# Shaping an antibody against a Polaromonas response regulator

The target is a response regulator from Polaromonas sp., possibly one domain of it: MTDTATLNALLVEDHEDTRHVLVEAMETLTSFRFLGIVTDEASARQWLQSHEGAWSLAIIDLVLPDGSGLGVLKACRSRGPLQKVVVLTGYINSKILQHCLDLGADQIFDKSLDIENLVDYCKVHATYVGFMQDHGLVAGEQRT

The starting binder is an antibody Fv: VH: QVQLQQSGAELVRPGTSVKISCKASGYTFTDYFMGWVKQRPGHGLEWIGDIDQETGKLNYNEKFKGKATLTADTSSSTAYMQLSSLTSEDSAVYFCATYNILDYYWGQGTTLTVSS VL: DIQMTQSSSSFSVSLGDRTTITCKASEDIYGNLAWFQQKPGNAPRLLISGATNRFTGVPSRFSGSGSGKDYTLSITSLQTEDVATYYCQQQFDQLDTFGGGTKLEIK

The two are predicted to dock like this:
């Protein structure tokens, strides 16, 4: 007796068209459901504070109308081993990418080039989280 | 309102060093890089390097390695550039600039004159 | 190292005309290009980031376009206050390389 669990995700994205494309793709192709969808840093920080431990995936756009996706990424730095944080951005440069990795982003994807790769990553993560939950296991990896 | 206030003009002798400061306000200092740019009279803009204000990671234009040393003091929201072994070729206006993904803001410039 | 070329160092344009300023990268920079305006005695100011994104407070007569190695700044309905030197900058790699600048003058 084990149901396939719906997995909770956060989306931080201010463009409505991008939100719709991502939600449709992710909820059709993966077992993730977006428990939170927010459009700015302040809302993202509030959501994260009220849902500590309740999510397994956060997808963060770096460019937000108020605040910064970098601030959201910093708010996610201390998290559980089954919680993955991915950056989705239309603006790729080597210094910003390295900065995101240094802040603990698990993956970085280009909005225009990498949506399929993002979905594939999320499928793998969903399977892993489902397996770990079904078997009462906790990933042994440290988060830095 | 983002503001970058640079230290004042400098007149110095060849072979000495100078330290230019850039005090930031109106934004979260550690969310941005601080870069430095050289402009000699009648010349274009020349990027010197930058510092990641969160991590301290440095990127230098190879031409300026050994010439420029970039530091930042998070507690005072101030970045510094030291120029060493000054020659007349170092006479220029030096700008600090702070930037991240899509934003880019400039200080007012600091004129350095190296005169024998 | 990525090199940025602005082929015209200066040119003259009539008031009210459309003009373009071009910038060519030595390799693909994937839209990581900014345009700056500088008037004599002043610091530069950002006009366009990410090749196409007009910065806050920049008049709508300024627009950016391009991809790959080739980028363009367009100014429609040229005004007297648009007399300045215009620089492109690539922001793709760890070195933020400027182009040589293009000085825009009114006939």
């Amino acid at each position: 007796m084990t149901d396939t669990a719906t997995l909770n995700a956060l989306l931080v994205e201010d463009h409505e068209d991008t939100r719709h494309v991502l939600v449709e793709a992710m909820e059709t192709l993966t077992s993730f459901r977006f428990l939170g969808i927010v459009t700015d840093e302040a809302s993202a920080r509030q959501w994260l504070q009220s849902h500590e431990g309740a999510w397994s995936l956060a997808i963060i756009d770096l460019v937000l109308p108020d605040g910064s996706g970098l601030g959201v990424l910093k708010a996610c730095r201390s998290r559980g081993p089954l919680q993955k944080v991915v950056v989705l951005t239309g603006y790729i440069n080597s210094k910003i990418l390295q900065h995101c990795l240094d802040l603990g982003a698990d993956q970085i994807f280009d909005k225009s080039l990498d949506i399929e790769n993002l979905v594939d990553y999320c499928k793998v993560h969903a399977t892993y989280v489902g397996f770990m939950q079904d078997h009462g296991l906790v990933a042994g990896e440290q988060r830095t | 309102q983002v503001q970058l206030q640079q230290s004042g003009a400098e007149l110095v002798r060849p072979g000495t060093s100078v330290k230019i400061s850039c005090k930031a306000s109106g934004y979260t200092f550690t969310d941005y890089f601080m870069g430095w740019v050289k402009q000699r009279p009648g010349h274009g803009l020349e990027w010197i390097g930058d510092i990641d204000q969160e991590t301290g990671k440095l990127n230098y234009n190879e031409k300026f390695k050994g010439k420029a040393t970039l530091t930042a003091d998070t507690s005072s929201s101030t970045a510094y550039m030291q120029l060493s072994s000054l020659t007349s070729e170092d006479s220029a206006v030096y700008f600090c600039a702070t930037y991240n993904i899509l934003d880019y803001y400039w200080g007012q410039g600091t004129t350095l004159t190296v005169s024998s | 190292d990525i090199q940025m070329t602005q082929s015209s160092s200066s040119f003259s344009v009539s008031l009210g005309d459309r003009t373009t300023i071009t910038c060519k990268a030595s390799e693909d920079i994937y839209g990581n290009l900014a345009w700056f305006q500088q008037k004599p005695g002043n610091a530069p100011r950002l006009l366009i980031s990410g090749a196409t994104n007009r910065f806050t407070g920049v008049p709508s007569r300024f627009s950016g376009s391009g991809s790959g190695k080739d980028y363009t700044l367009s100014i429609t309905s040229l005004q007297t206050e648009d007399v300045a030197t215009y620089y492109c900058q690539q922001q793709f790699d760890q070195l933020d390389t400027f182009g040589g600048g293009t000085k825009l003058e009114i006939k």

The site combines a largely hydrophobic patch (Leu62, Val63, Tyr91, Ile96) with Lys74, Lys95 and His99. At the start, heavy Ile101 and heavy Leu102 rest on the patch, while acidic binder side chains pair with both lysines.

Binder residues are marked heavy or light, unmarked residues belong to the target, and numbering runs sequentially along each chain. The structures are modeled, so every effect on binding is a prediction too.

## 1. Heavy 52 and light 53

Q: What follows from heavy p.Asp52Leu in CDR-H2 and light p.Asn53Lys in CDR-L2?

A: The variant is about level by the score, so the parent sequence stays. Heavy Leu52 still lies against His99 but lacks the aspartate's hydrogen bond. Light Lys53 only grazes Tyr91, where asparagine makes a hydrogen bond, and heavy Thr30 loses its bond to Lys74. These bonds seem dispensable here.

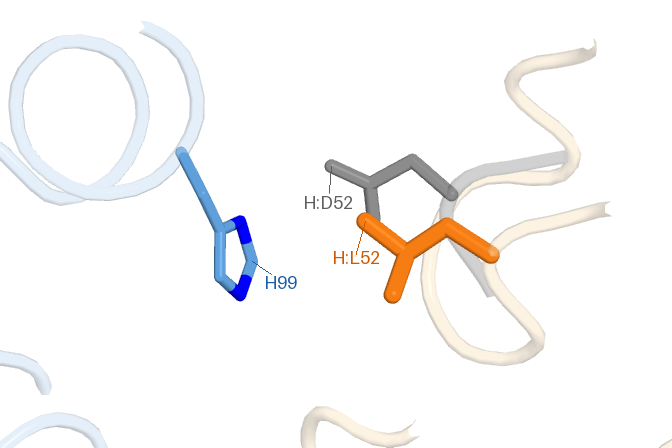
Heavy p.Asp52Leu beside His99, with the old side chain gray, the new one orange and the target blue. Each close-up shows one of several predicted models, with close polar atoms joined by dashes; a bond that most other predictions lack is treated as absent in the text.

## 2. Heavy 99 and light 32

Q: How does heavy p.Tyr99Phe in CDR-H3 fare with light p.Asn32Leu in CDR-L1?

A: The pair is inferior by the score and is dropped. Heavy Phe99 makes fuller contact with Lys95, and light Leu32 meets Tyr91 and Ile92. However, leucine cannot keep asparagine's hydrogen bond to the Ile92 backbone, and light Phe92 loses a backbone bond to Ser94. The added packing may not repay these losses.

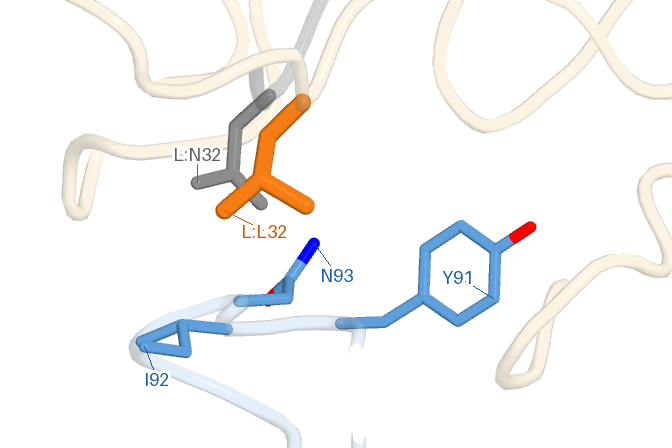
Light p.Asn32Leu with Tyr91, Ile92 and Asn93.

## 3. Heavy 52 and 100

Q: What about heavy p.Asp52Ser together with heavy p.Asn100Phe in CDR-H3?

A: Superior by the score, this variant becomes the parent sequence. Heavy Asn100 has no lasting target contact, whereas heavy Phe100 reaches Leu62, Leu70 and Ile96. Heavy Ser52 gives up the hydrogen bond and most contact with His99. Covering aliphatic side chains with an aromatic ring probably outweighs that loss, although neither replacement is tested alone.

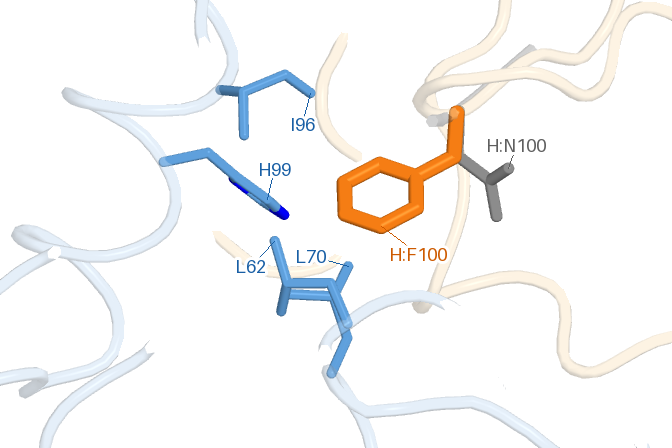
Heavy p.Asn100Phe with Leu62, Leu70, Ile96 and His99.

## 4. Heavy 31 and light 50

Q: What happens with heavy p.Asp31Trp in CDR-H1 and light p.Gly50Leu in CDR-L2?

A: The result is far inferior by the score, and neither is kept. Heavy Asp31 forms a salt bridge with Lys74 and touches Ser68 and Leu70; tryptophan lies against Gly67 and Ser68 with no charge to offer. Light Leu50 presses on Tyr91, which glycine only brushes. The lost bridge or crowding at Tyr91 could be responsible.

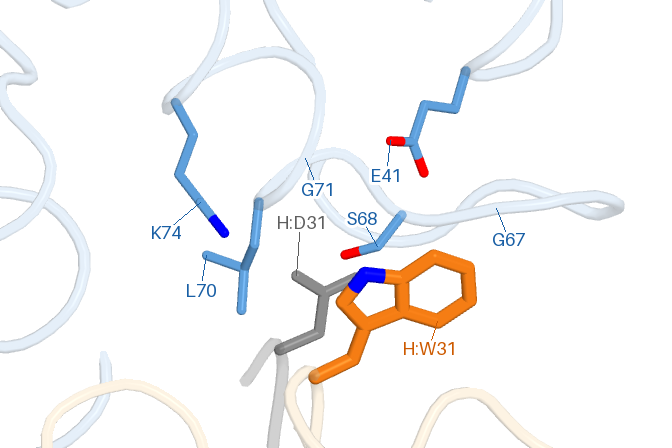
Heavy p.Asp31Trp with Gly67, Ser68, Leu70 and Lys74.

## 5. Heavy 31 and 100

Q: Where do heavy p.Asp31Ser and heavy p.Phe100Leu lead?

A: By the score, the variant is far inferior, and the parent sequence stands. Heavy Ser31 bonds to His99 through its backbone but forfeits the Lys74 salt bridge. Heavy Leu100 keeps none of the ring's steady contacts with Leu62, Leu70 and Ile96, suggesting that reach and shape matter as well as hydrophobicity. Both losses may contribute.

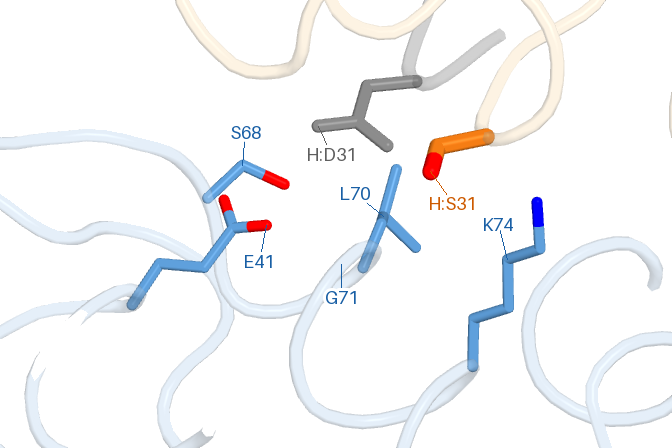
Heavy p.Asp31Ser with Glu41, Ser68, Leu70 and Lys74.

## 6. Light 53 and 93

Q: What do light p.Asn53Thr and, in CDR-L3, light p.Asp93Ser do?

A: They leave the design roughly unchanged by the score and are not adopted. Before and after, light position 53 skims Tyr91, and light position 93 skims Ser94 and Lys95. Such marginal contacts plausibly tolerate small polar alternatives.

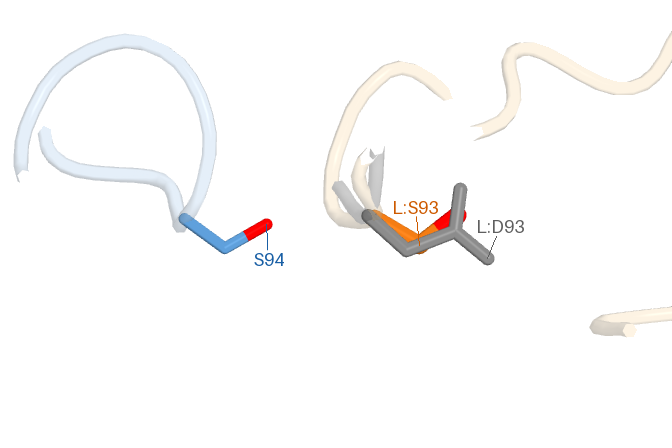
Light p.Asp93Ser beside Ser94.

## 7. Heavy 54 and light 96

Q: How does the design respond to heavy p.Glu54Lys in CDR-H2 and light p.Asp96Glu in CDR-L3?

A: It is far inferior by the score, so both are discarded. Light Glu96 preserves the salt bridge with Lys95. Heavy Lys54 touches His99 and Leu103 but loses glutamate's bridge to Lys74. Placing a positive charge near that lysine is the likelier problem, though the longer light-chain acid may share the blame.

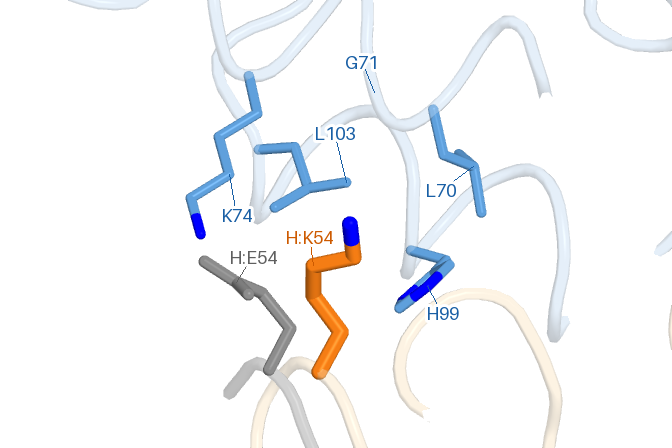
Heavy p.Glu54Lys with Lys74, His99 and Leu103.

## 8. Light 32 and 94

Q: What comes of light p.Asn32His combined with light p.Gln94Asp in CDR-L3?

A: This variant is superior by the score, and both replacements carry forward. Light His32 settles against Tyr91 and Ile92, where the parent's asparagine makes only faint contact. Light Asp94 keeps glutamine's contacts with Lys95 and adds hydrogen bonds to Ser94 and the Lys95 backbone, donors that suit a short carboxylate.

Light Gly50 and light Asn53 also gain bonds to Tyr91, while light Phe92 loses its bonds to Ser94. The benefit may come from this whole rearrangement.

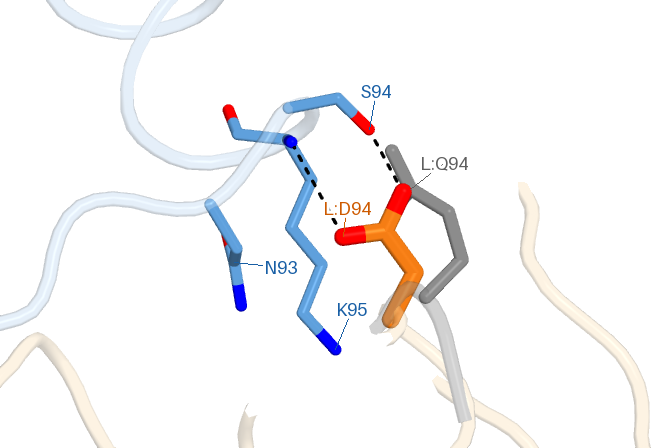
Light p.Gln94Asp with Asn93, Ser94 and Lys95, the old binder laid onto the new pose.

## 9. Heavy 33 and 102

Q: What is the effect of heavy p.Phe33Ile in CDR-H1 with heavy p.Leu102Tyr in CDR-H3?

A: Far inferior by the score, the variant is set aside. Heavy Phe33 spans Lys95, Ile96 and His99, but isoleucine retains only Lys95. Heavy Tyr102 scarcely meets Tyr91, on which leucine rests. Light Gly50 and light Asn53 lose their bonds to Tyr91, although light Gln91 gains one. Thinner packing at both positions is a plausible cause.

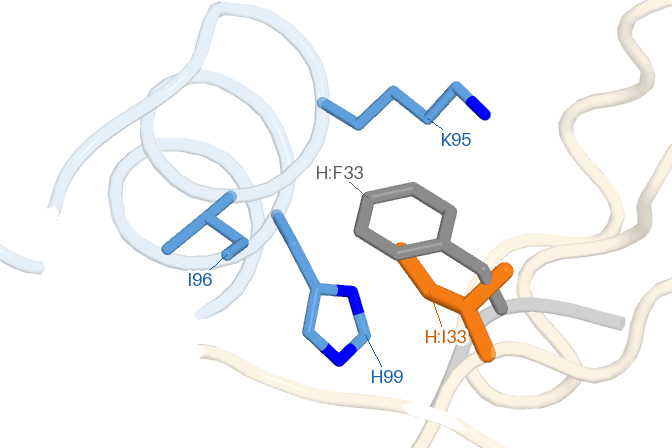
Heavy p.Phe33Ile with Lys95, Ile96 and His99.

## 10. Heavy 57 and light 31

Q: How do heavy p.Lys57Tyr in CDR-H2 and light p.Gly31Tyr in CDR-L1 turn out?

A: The variant is comparable by the score, and the parent sequence remains. Heavy Tyr57 abandons lysine's salt bridge with Asp102 and finds no stable partner. Light Tyr31, like glycine, hardly reaches Tyr91. Either the bridge matters little, or new bonds from light His32 to the Tyr91 and Ile92 backbones compensate.

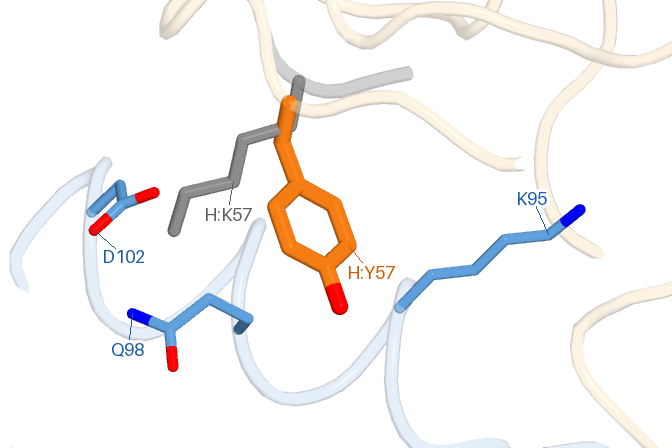
Heavy p.Lys57Tyr with Lys95, Gln98 and Asp102.

## 11. Light 31 and 50

Q: What if light p.Gly31Ile accompanies light p.Gly50Thr?

A: That combination is inferior by the score and is not retained. Light Ile31 loses even glycine's faint touch on Tyr91. Light Thr50 leans on Tyr91 in place of glycine's backbone hydrogen bond, and light Asn53 loses its bond as well. As with leucine earlier, a side chain at light position 50 may disturb how Tyr91 sits.

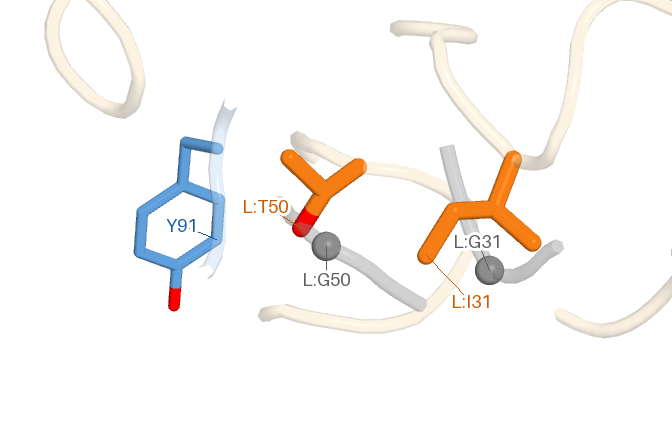
Light p.Gly50Thr and light p.Gly31Ile beside Tyr91.

## 12. Heavy 52 and 54

Q: How does a variant with heavy p.Ser52Leu and heavy p.Glu54Tyr compare?

A: It is superior by the score and takes over as the parent sequence. Heavy Leu52 packs against His99, which serine only grazes. Heavy Glu54, by now bridging to Arg77 and touching Leu103, gives way to a tyrosine that hydrogen-bonds to Arg77 and covers His99, Asp102 and Leu103. Heavy Phe33 lets go of His99. Together, the replacements appear to trade a charge pair for broader packing while keeping a polar link.

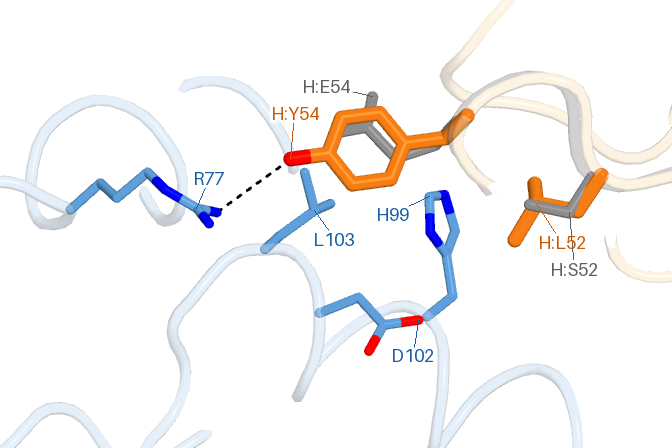
Heavy p.Glu54Tyr and heavy p.Ser52Leu with Arg77, His99, Asp102 and Leu103.

## 13. Heavy 52 and 100

Q: What results from heavy p.Leu52His and heavy p.Phe100Arg?

A: The variant is far inferior by the score and is rejected. In the parent sequence, heavy Leu52 touches His99, and heavy Phe100 sits among Leu62, Ser68, Leu70, Ile96 and His99. The variant cannot be placed reliably on the target, so its contacts are unknown. Burying arginine's charge in that patch would probably be costly.

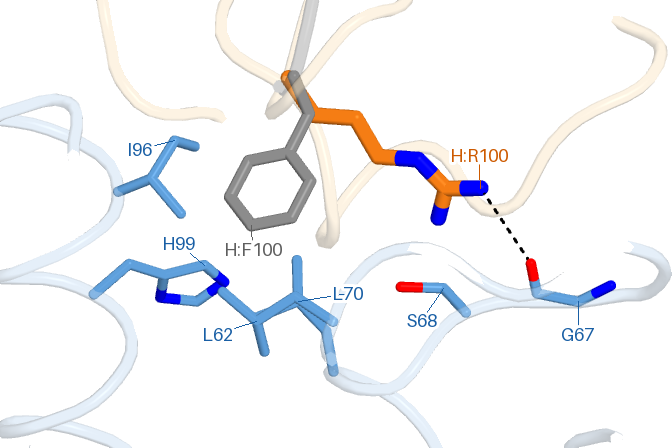
Heavy p.Phe100Arg with Leu62, Leu70, Ile96 and His99.

## 14. Heavy 33 and 50

Q: What does heavy p.Phe33Tyr do alongside heavy p.Asp50Gln in CDR-H2?

A: By the score the pair is far inferior, leaving the parent sequence in place. There, heavy Phe33 lies along Lys95 and heavy Asp50 pairs with its charge. The variant's placement is too uncertain for contacts to explain the result. Glutamine cannot form that salt bridge, and the added hydroxyl might fit poorly.

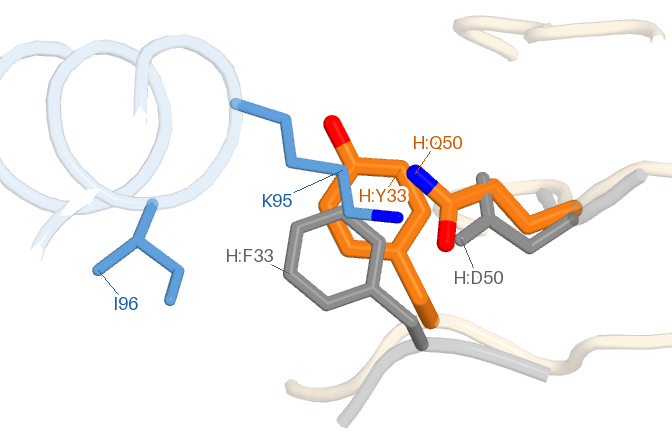
Heavy p.Phe33Tyr and heavy p.Asp50Gln with Lys95 and Ile96, the variant laid onto the earlier design's pose.

## What the target wants

The best design overall is variant 12: VH: QVQLQQSGAELVRPGTSVKISCKASGYTFTDYFMGWVKQRPGHGLEWIGDILQYTGKLNYNEKFKGKATLTADTSSSTAYMQLSSLTSEDSAVYFCATYFILDYYWGQGTTLTVSS VL: DIQMTQSSSSFSVSLGDRTTITCKASEDIYGHLAWFQQKPGNAPRLLISGATNRFTGVPSRFSGSGSGKDYTLSITSLQTEDVATYYCQQQFDDLDTFGGGTKLEIK

It carries heavy p.Asp52Leu, heavy p.Glu54Tyr, heavy p.Asn100Phe, light p.Asn32His and light p.Gln94Asp. It is far superior to the start by the score, and its interface is predicted with moderate confidence.

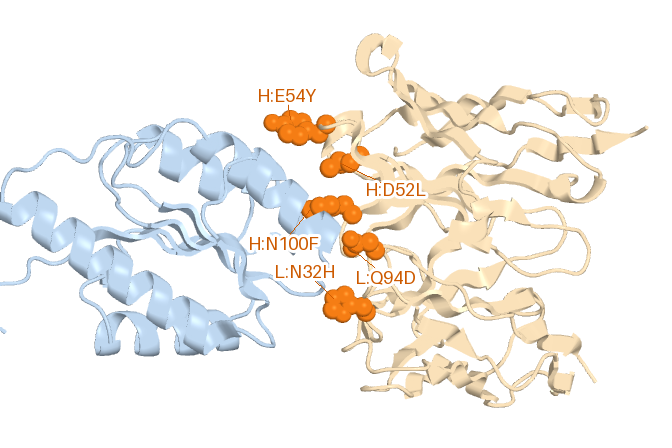
The final complex, with the target pale blue, the binder pale orange and side chains that differ from the start as orange spheres.

Because replacements come in pairs, preferences at single positions remain inferences. The predictions favor a hydrophobic CDR-H3, with phenylalanine at heavy 100 against Leu62, Leu70 and Ile96, supported by heavy Ile101 and heavy Leu102. They favor acids facing the lysines: heavy Asp31 for Lys74, and heavy Asp50 and light Asp96 for Lys95, with heavy Phe33 alongside.

Around this core, they favor heavy Leu52 and heavy Tyr54 over the His99 helix, light His32 against Tyr91, and light Asp94 hydrogen-bonding at Ser94 and Lys95. Heavy 57, light 53 and light 93 appear more tolerant.

The predictions weigh against positive charge at heavy 54 or 100, smaller aliphatic side chains in place of heavy Phe33 or heavy Phe100, added bulk at light Gly50, and removal of the acids at heavy 31 and 50.